Designing a minibinder against a Woesearchaeota protease domain protein

The target is the putative ATP-dependent zinc protease domain-containing protein from Candidatus Woesearchaeota.

Target sequence: MDKKIIVGATEFVTIKGAHHKSLVPARIDTGATRSSIHALLVKELDLGPMLRTRSVKNANGTAIRPIIKVKIELKDKLIETEFTVTDRSHMRYKVLIGRNVLSKGFMVDPSIDVVRNKK

Starting binder: QKELEKLKKIFAELFKEYEILQKYFEKNGGNDEDRKIFRKILDFIIILMLQLSKLEREERKKQ

All structures and outcomes here are computed predictions, untested by experiment.

1. The starting binder is our reference, the design a mutant must beat to be carried forward. The first change is M49→F in helix 2, where methionine rests against target P66, V85 and T86. Relative to the reference, predicted binding deteriorates. Phenylalanine keeps those neighbours and adds target A39 and D87, so the contacts do not explain the loss. Touching more residues need not mean fitting better.

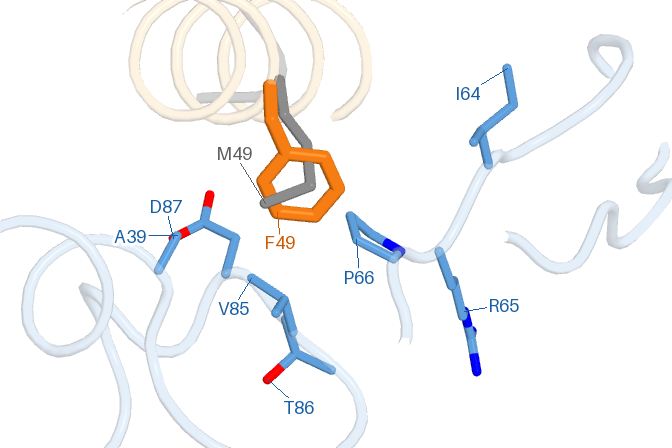
M49→F, with the old side chain gray, the new one orange, and target residues including A39, P66 and V85 blue. Here and below, any dashes link polar atoms that lie close in one sampled model; a bond that most other predictions lack is treated as absent in the text.

2. In D43→E/I47→D/L50→Y, binder D43 and I47 originally touch target K43, with D43 also near the like-charged target D46. Binder L50 meets target A39, L40 and D87. With these changes, the binder is expected to bind far less tightly. No reliable bound arrangement emerges. Extra negative charge or a bulky ring at 50 could be responsible.

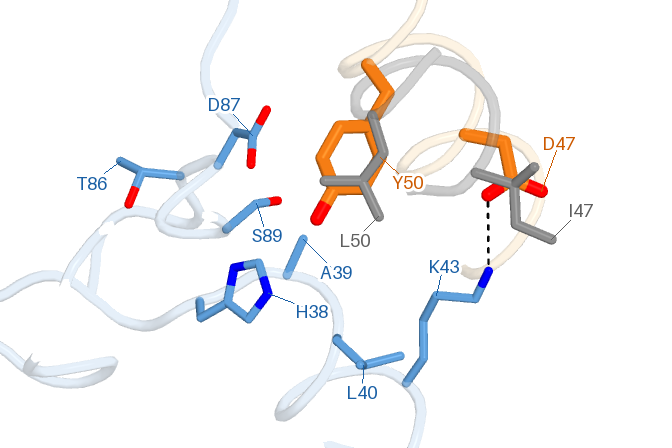
L50→Y and I47→D beside target A39, L40 and K43.

3. M49→R replaces the methionine lying on target P66, V85 and T86 with arginine. The change makes predicted binding much weaker, and the binder's placement becomes uncertain. A likely reason is the cost of stripping water from a charged group to bury it on a largely nonpolar surface.

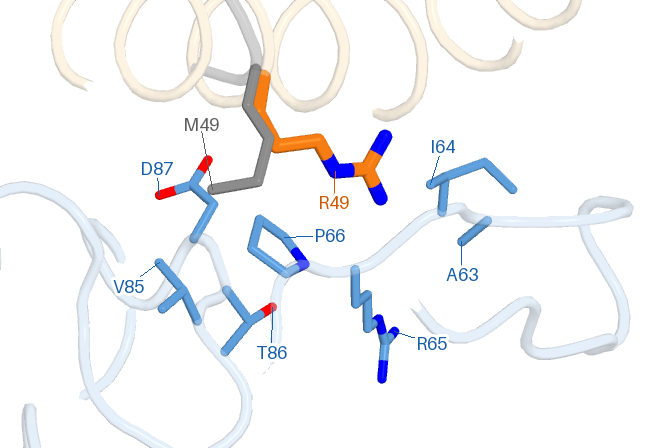
M49→R among target P66, V85 and T86.

4. Consider Q22→L/R39→K/R60→A. Binder Q22, in helix 1, hydrogen bonds to the backbone of target M50. In helix 2, R39 forms a salt bridge with target D46, and R60 touches target N60. Predicted affinity stays about the same, so the reference stands. L22 now touches target L51, K39 keeps the salt bridge and bonds to the D46 backbone, and A60 has no lasting contact. Lysine probably serves at 39 because it preserves the charge.

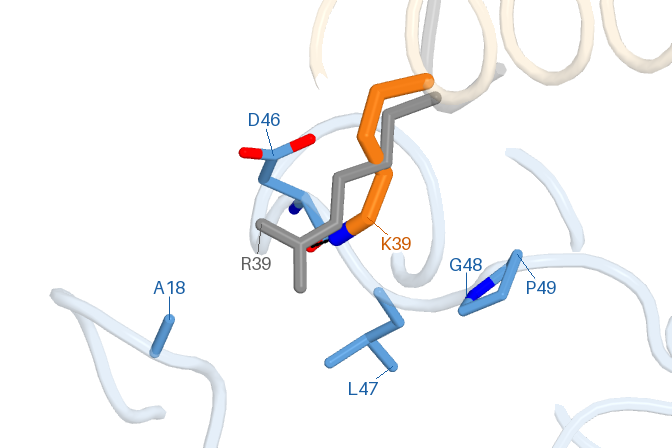
R39→K near target D46 and L47.

5. K8→T/L50→M/S53→K alters a helix 1 lysine that grazes target N60, the leucine on target A39, L40 and D87, and a helix 2 serine hydrogen bonded to D87. Introducing these changes sharply decreases predicted affinity. There is no dependable complex to inspect. Longer side chains at 50 and 53 may crowd target D87, but no change is isolated.

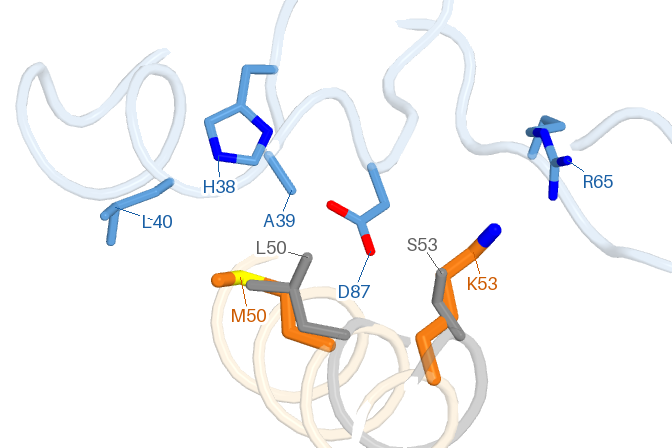
L50→M and S53→K near target A39, L40 and D87.

6. M49→W puts tryptophan where methionine meets target P66, V85 and T86. Compared with the reference, modelled binding is essentially unchanged. The ring retains those contacts and reaches target A39 and I64, while binder R57 gains a hydrogen bond to target S89. The site seems to accept a large uncharged group without rewarding size itself.

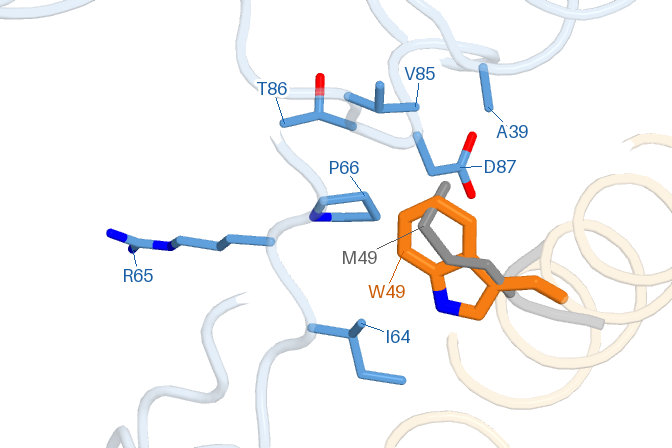
M49→W with target A39, I64, P66 and V85.

7. Q22→L, now alone, removes the amide that bonds to the backbone of target M50. With this change, the binder is expected to bind about as tightly. Leucine only brushes target P49, M50 and L51, and several contacts shift elsewhere. The hydrogen bond probably brings little net benefit, as is common where water can take its place.

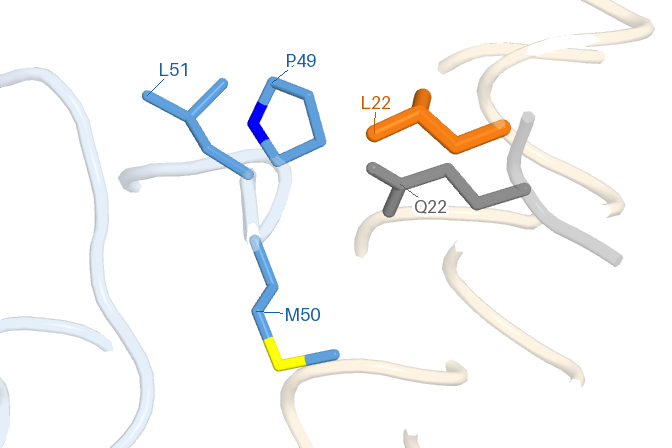
Q22→L beside target P49, M50 and L51.

8. Q22→E/L42→I/R60→E changes that same glutamine, a helix 2 leucine on target P49, and the arginine on target N60. Together they make predicted binding scarcely different. E22 touches target P49, I42 target M50, and E60 target A59. Even charge reversal at 60 is accommodated here, suggesting an undemanding position.

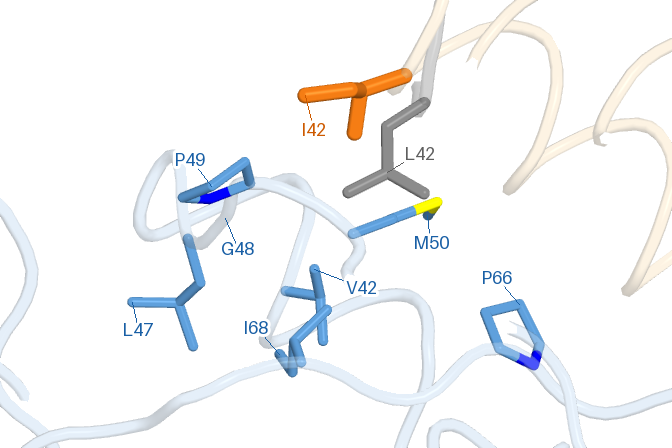
L42→I near target L47, P49 and M50.

9. R39→K/I46→V/E56→K lies entirely in helix 2. Binder R39 pairs with target D46, I46 sits against target A39 and V42, and E56 has no regular partner. Predicted affinity goes down, and the binding geometry is unresolved. Since K39 is tolerated in mutant 4, suspicion falls on the smaller side chain at 46 or the reversed charge at 56.

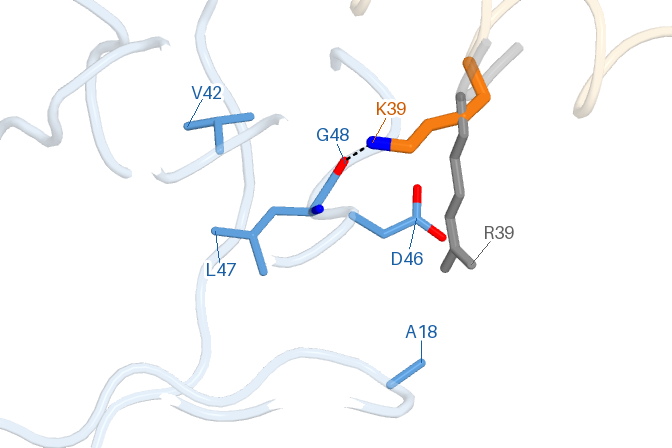
R39→K with target V42, D46 and L47.

10. L42→K exchanges the leucine on target P49 for lysine. Introducing it increases predicted affinity, and this mutant becomes the reference. K42 forms a salt bridge with target D46, hydrogen bonds to the backbone of target L47, and lies against target M50. Binder I45 also gains contact with M50. Lysine probably suits this boundary because its hydrocarbon stem covers nonpolar surface while its charged tip reaches polar partners.

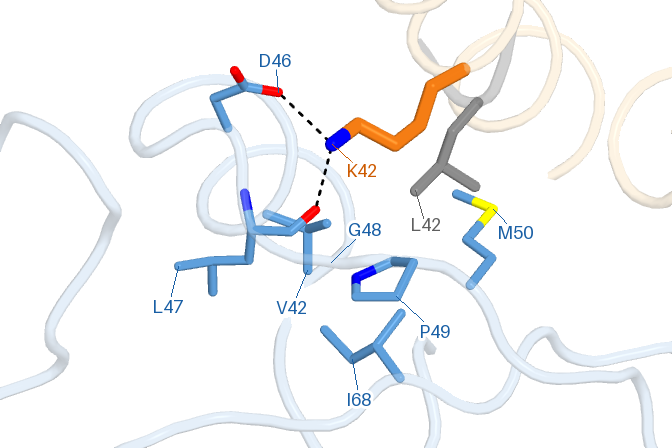
L42→K beside target D46, L47 and M50.

11. M49→K substitutes lysine for the methionine, which now contacts target P66, V85, T86 and D87. Against the new reference, predicted binding deteriorates greatly, with no trustworthy placement. As with arginine, the nearby target D87 apparently cannot compensate for burying a positive charge.

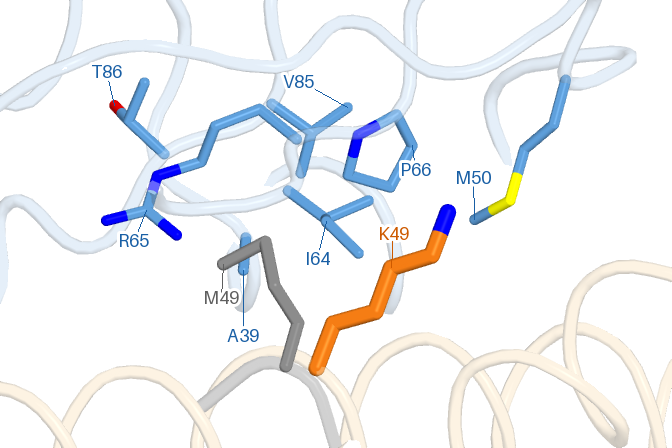
M49→K, overlaid on the reference pose, with target P66, V85 and T86.

12. E56→M replaces a glutamate that, in the current reference, has a salt bridge with target R65 and a backbone hydrogen bond with target N60. With methionine, the binder is expected to bind much less tightly. Its contacts cannot be assigned reliably, but losing the charge pair is a plausible cause. A residue that is idle in one design can matter in the next.

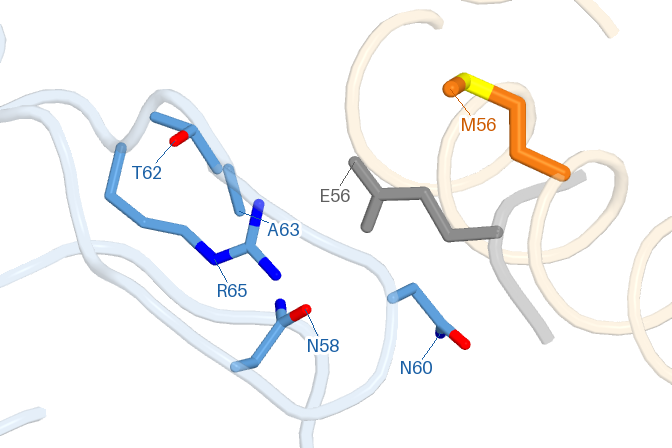
E56→M, overlaid on the reference pose, near target N60 and R65.

13. In F11→L/R57→Q/R60→V, the original F11 of helix 1 covers target I64 and P66. Binder R57 forms a salt bridge with target D87 and a hydrogen bond with target H90, and R60 touches target N60. The changes make predicted binding weaker. L11 loses steady contact and Q57 only skims its partners, while V60 still meets N60. Given the earlier tolerance at 60, the losses at 11 and 57 are likelier causes.

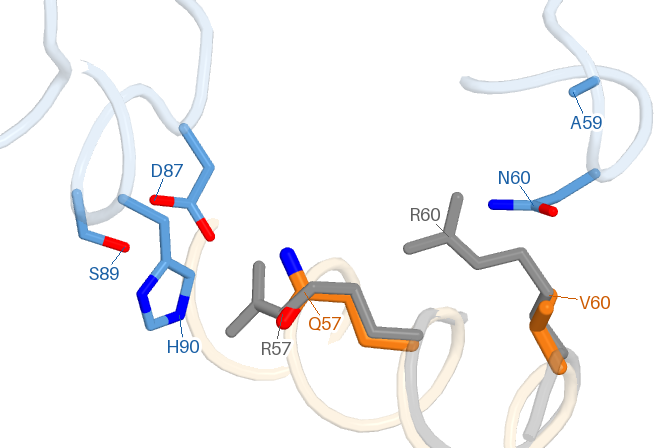
R57→Q and R60→V with target N60, D87 and H90.

14. F11→G/F15→L/K42→Y replaces the ring on target I64 and P66, another helix 1 ring on target M50, R52 and T53, and the lysine paired with target D46. Predicted affinity falls steeply, and no convincing complex forms in the calculation. Lost aromatic packing, the missing salt bridge and glycine's tendency to loosen helices could all contribute.

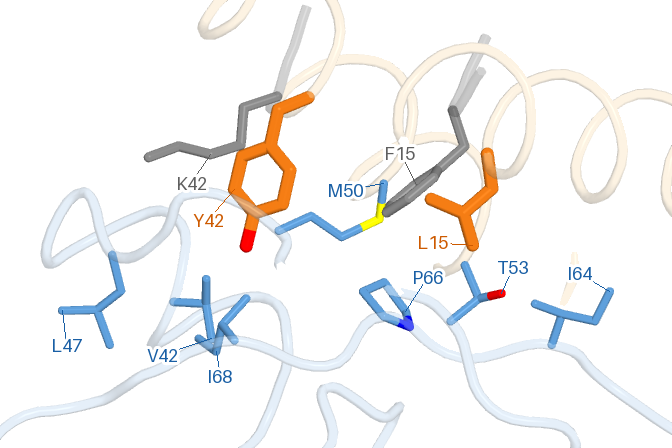
F15→L and K42→Y among target L47, M50, T53 and P66.

15. R39→Y changes the arginine that pairs with target D46 and now also bonds to the backbone of target K43. Introducing tyrosine decreases predicted affinity. The ring finds no stable partner. Together with the tolerance of lysine in mutant 4, this suggests that position 39 benefits from a flexible, positive side chain.

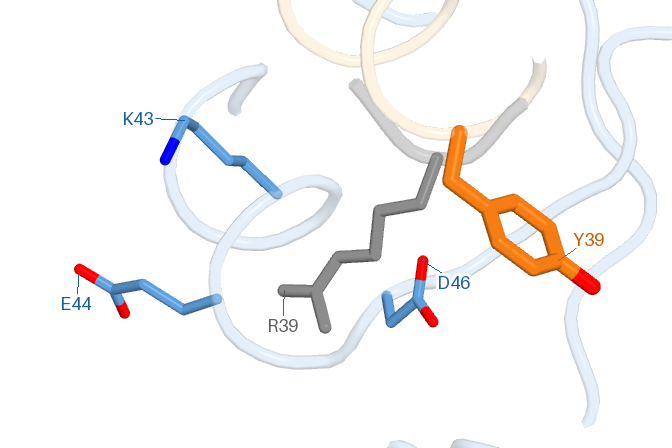
R39→Y near target K43, E44 and D46.

16. Next is F15→Y/Y18→G/R60→D. Binder F15 lies on target M50, R52 and T53, and R60 on target N60. Binder Y18, in helix 1, both touches M50 and bonds to its backbone. Relative to the reference, computed binding deteriorates severely, leaving the pose uncertain. Glycine may uncover target M50 and weaken the helix, although the other changes could share the blame.

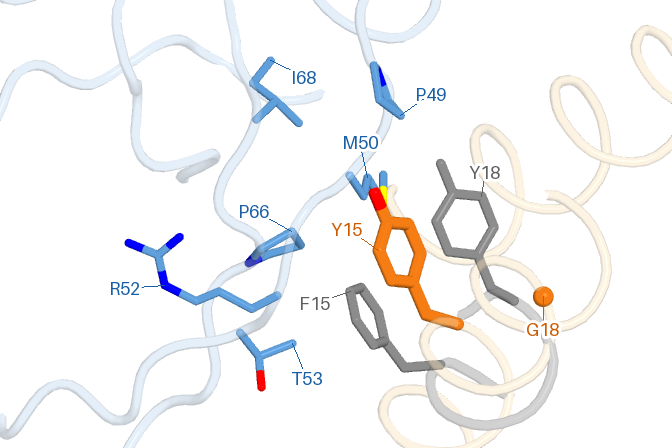
F15→Y and Y18→G, overlaid on the reference pose, with target M50, R52 and T53.

17. K2→P/Q22→Y/M49→F changes a lysine near the N terminus with no steady target contact, the glutamine now touching target P49, and the methionine on target P66, V85, T86 and D87. This mutant is expected to bind more tightly and becomes the reference. P2 stays clear of the target and Y22 rests on P49, while F49 keeps methionine's partners and adds target A39 and R65. Recall that M49→F alone lowers predicted affinity in mutant 1. Either the companion changes supply the gain, or the ring fits better in this setting, which includes binder K42.

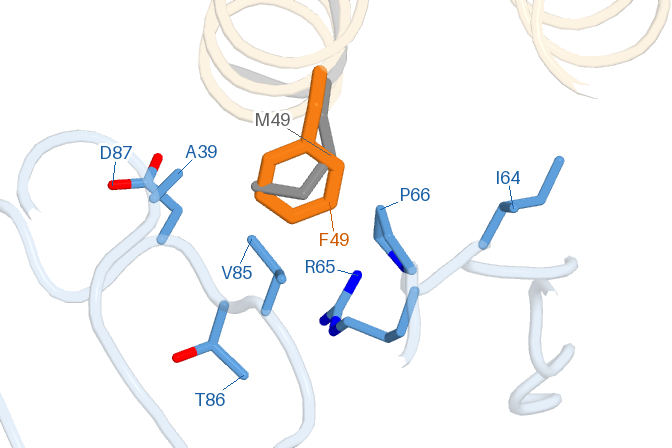
M49→F among target A39, R65, P66 and V85.

18. Y22→F/I45→L/L50→Q alters the tyrosine on target P49, the helix 2 isoleucine on target M50, and the leucine on target A39 and D87. These changes make predicted binding much weaker. F22 and L45 both disengage, and Q50 touches target L40 instead. Binder Y18 also loses its hydrogen bond to the target backbone. Poorer nonpolar packing at several places is a reasonable explanation.

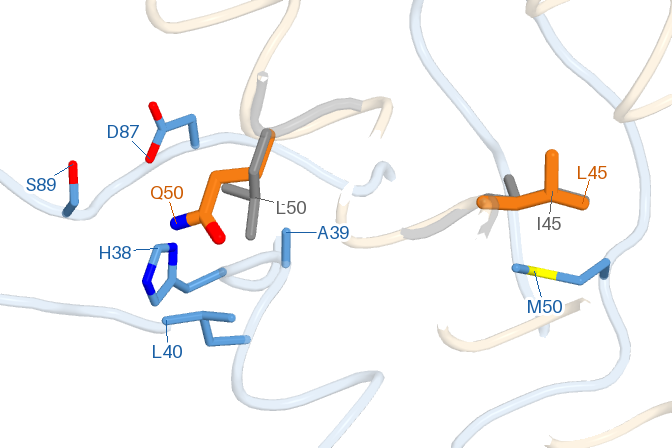
L50→Q and I45→L with target A39, L40, M50 and D87.

19. K6→R/K8→Q/E19→T lies in helix 1. Binder K6 has no persistent target contact, K8 now bonds to the backbone of target T62, and E19 grazes target L51 and R52. Predicted affinity goes up, and the changes are kept. R6 remains uninvolved, Q8 preserves the T62 bond while adding contact with target I64, and T19 meets target M50. Binder F15, I46 and L50 gain contacts with target P66, M50 and L40, respectively, although binder Y18 and S53 lose hydrogen bonds and Y22 leaves target P49. Better nonpolar packing may outweigh those losses, but the credit belongs to the set.

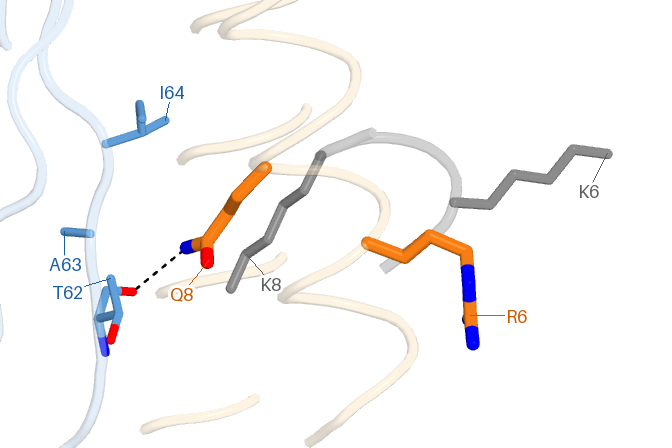
K8→Q and K6→R with target T62, A63 and I64.

Mutant 19 is the best design overall and is predicted to bind far better than the starting binder. It carries K2→P/K6→R/K8→Q/E19→T/Q22→Y/L42→K/M49→F.

Final binder: QPELERLQKIFAELFKEYTILYKYFEKNGGNDEDRKIFRKIKDFIIILFLQLSKLEREERKKQ

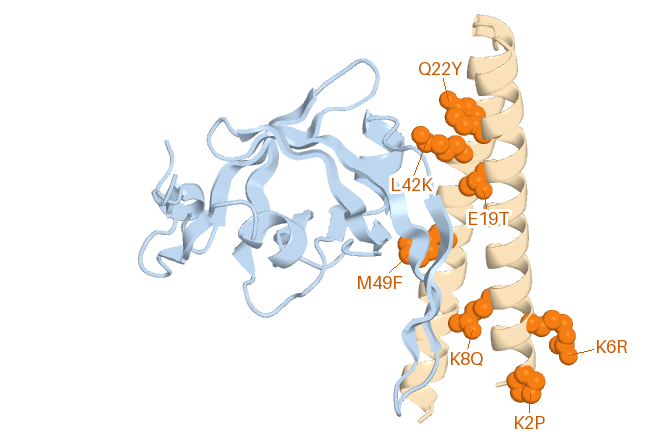
The final complex, with the target pale blue, the binder pale orange and side chains that differ from the start as orange spheres.

For this target, the predictions favor a nonpolar centre flanked by matched charges. Helix 1 supplies aromatic residues at 11, 15 and 18 to cover target I64, P66 and M50, with Q8 and T19 alongside. Helix 2 supplies isoleucine at 46 and leucine at 50 against target A39, L40 and V42. Evidence for these positions comes from combined changes. Binder position 49, over target P66, V85 and T86, calls for a large hydrophobic side chain, with the choice apparently depending on the rest of the design.

Around that centre, the predictions favor lysine at binder 42 and a positive residue at 39, both facing target D46. They also favor keeping glutamate at 56, which ends up bonded to the backbone of target I64, and probably arginine at 57, opposite target D87. Binder positions 22 and 60 allow more variety. The changes to avoid are positive charge at 49, removal of the charge at 39 or 56, and combinations that shrink the helix 1 aromatics or replace leucine 50.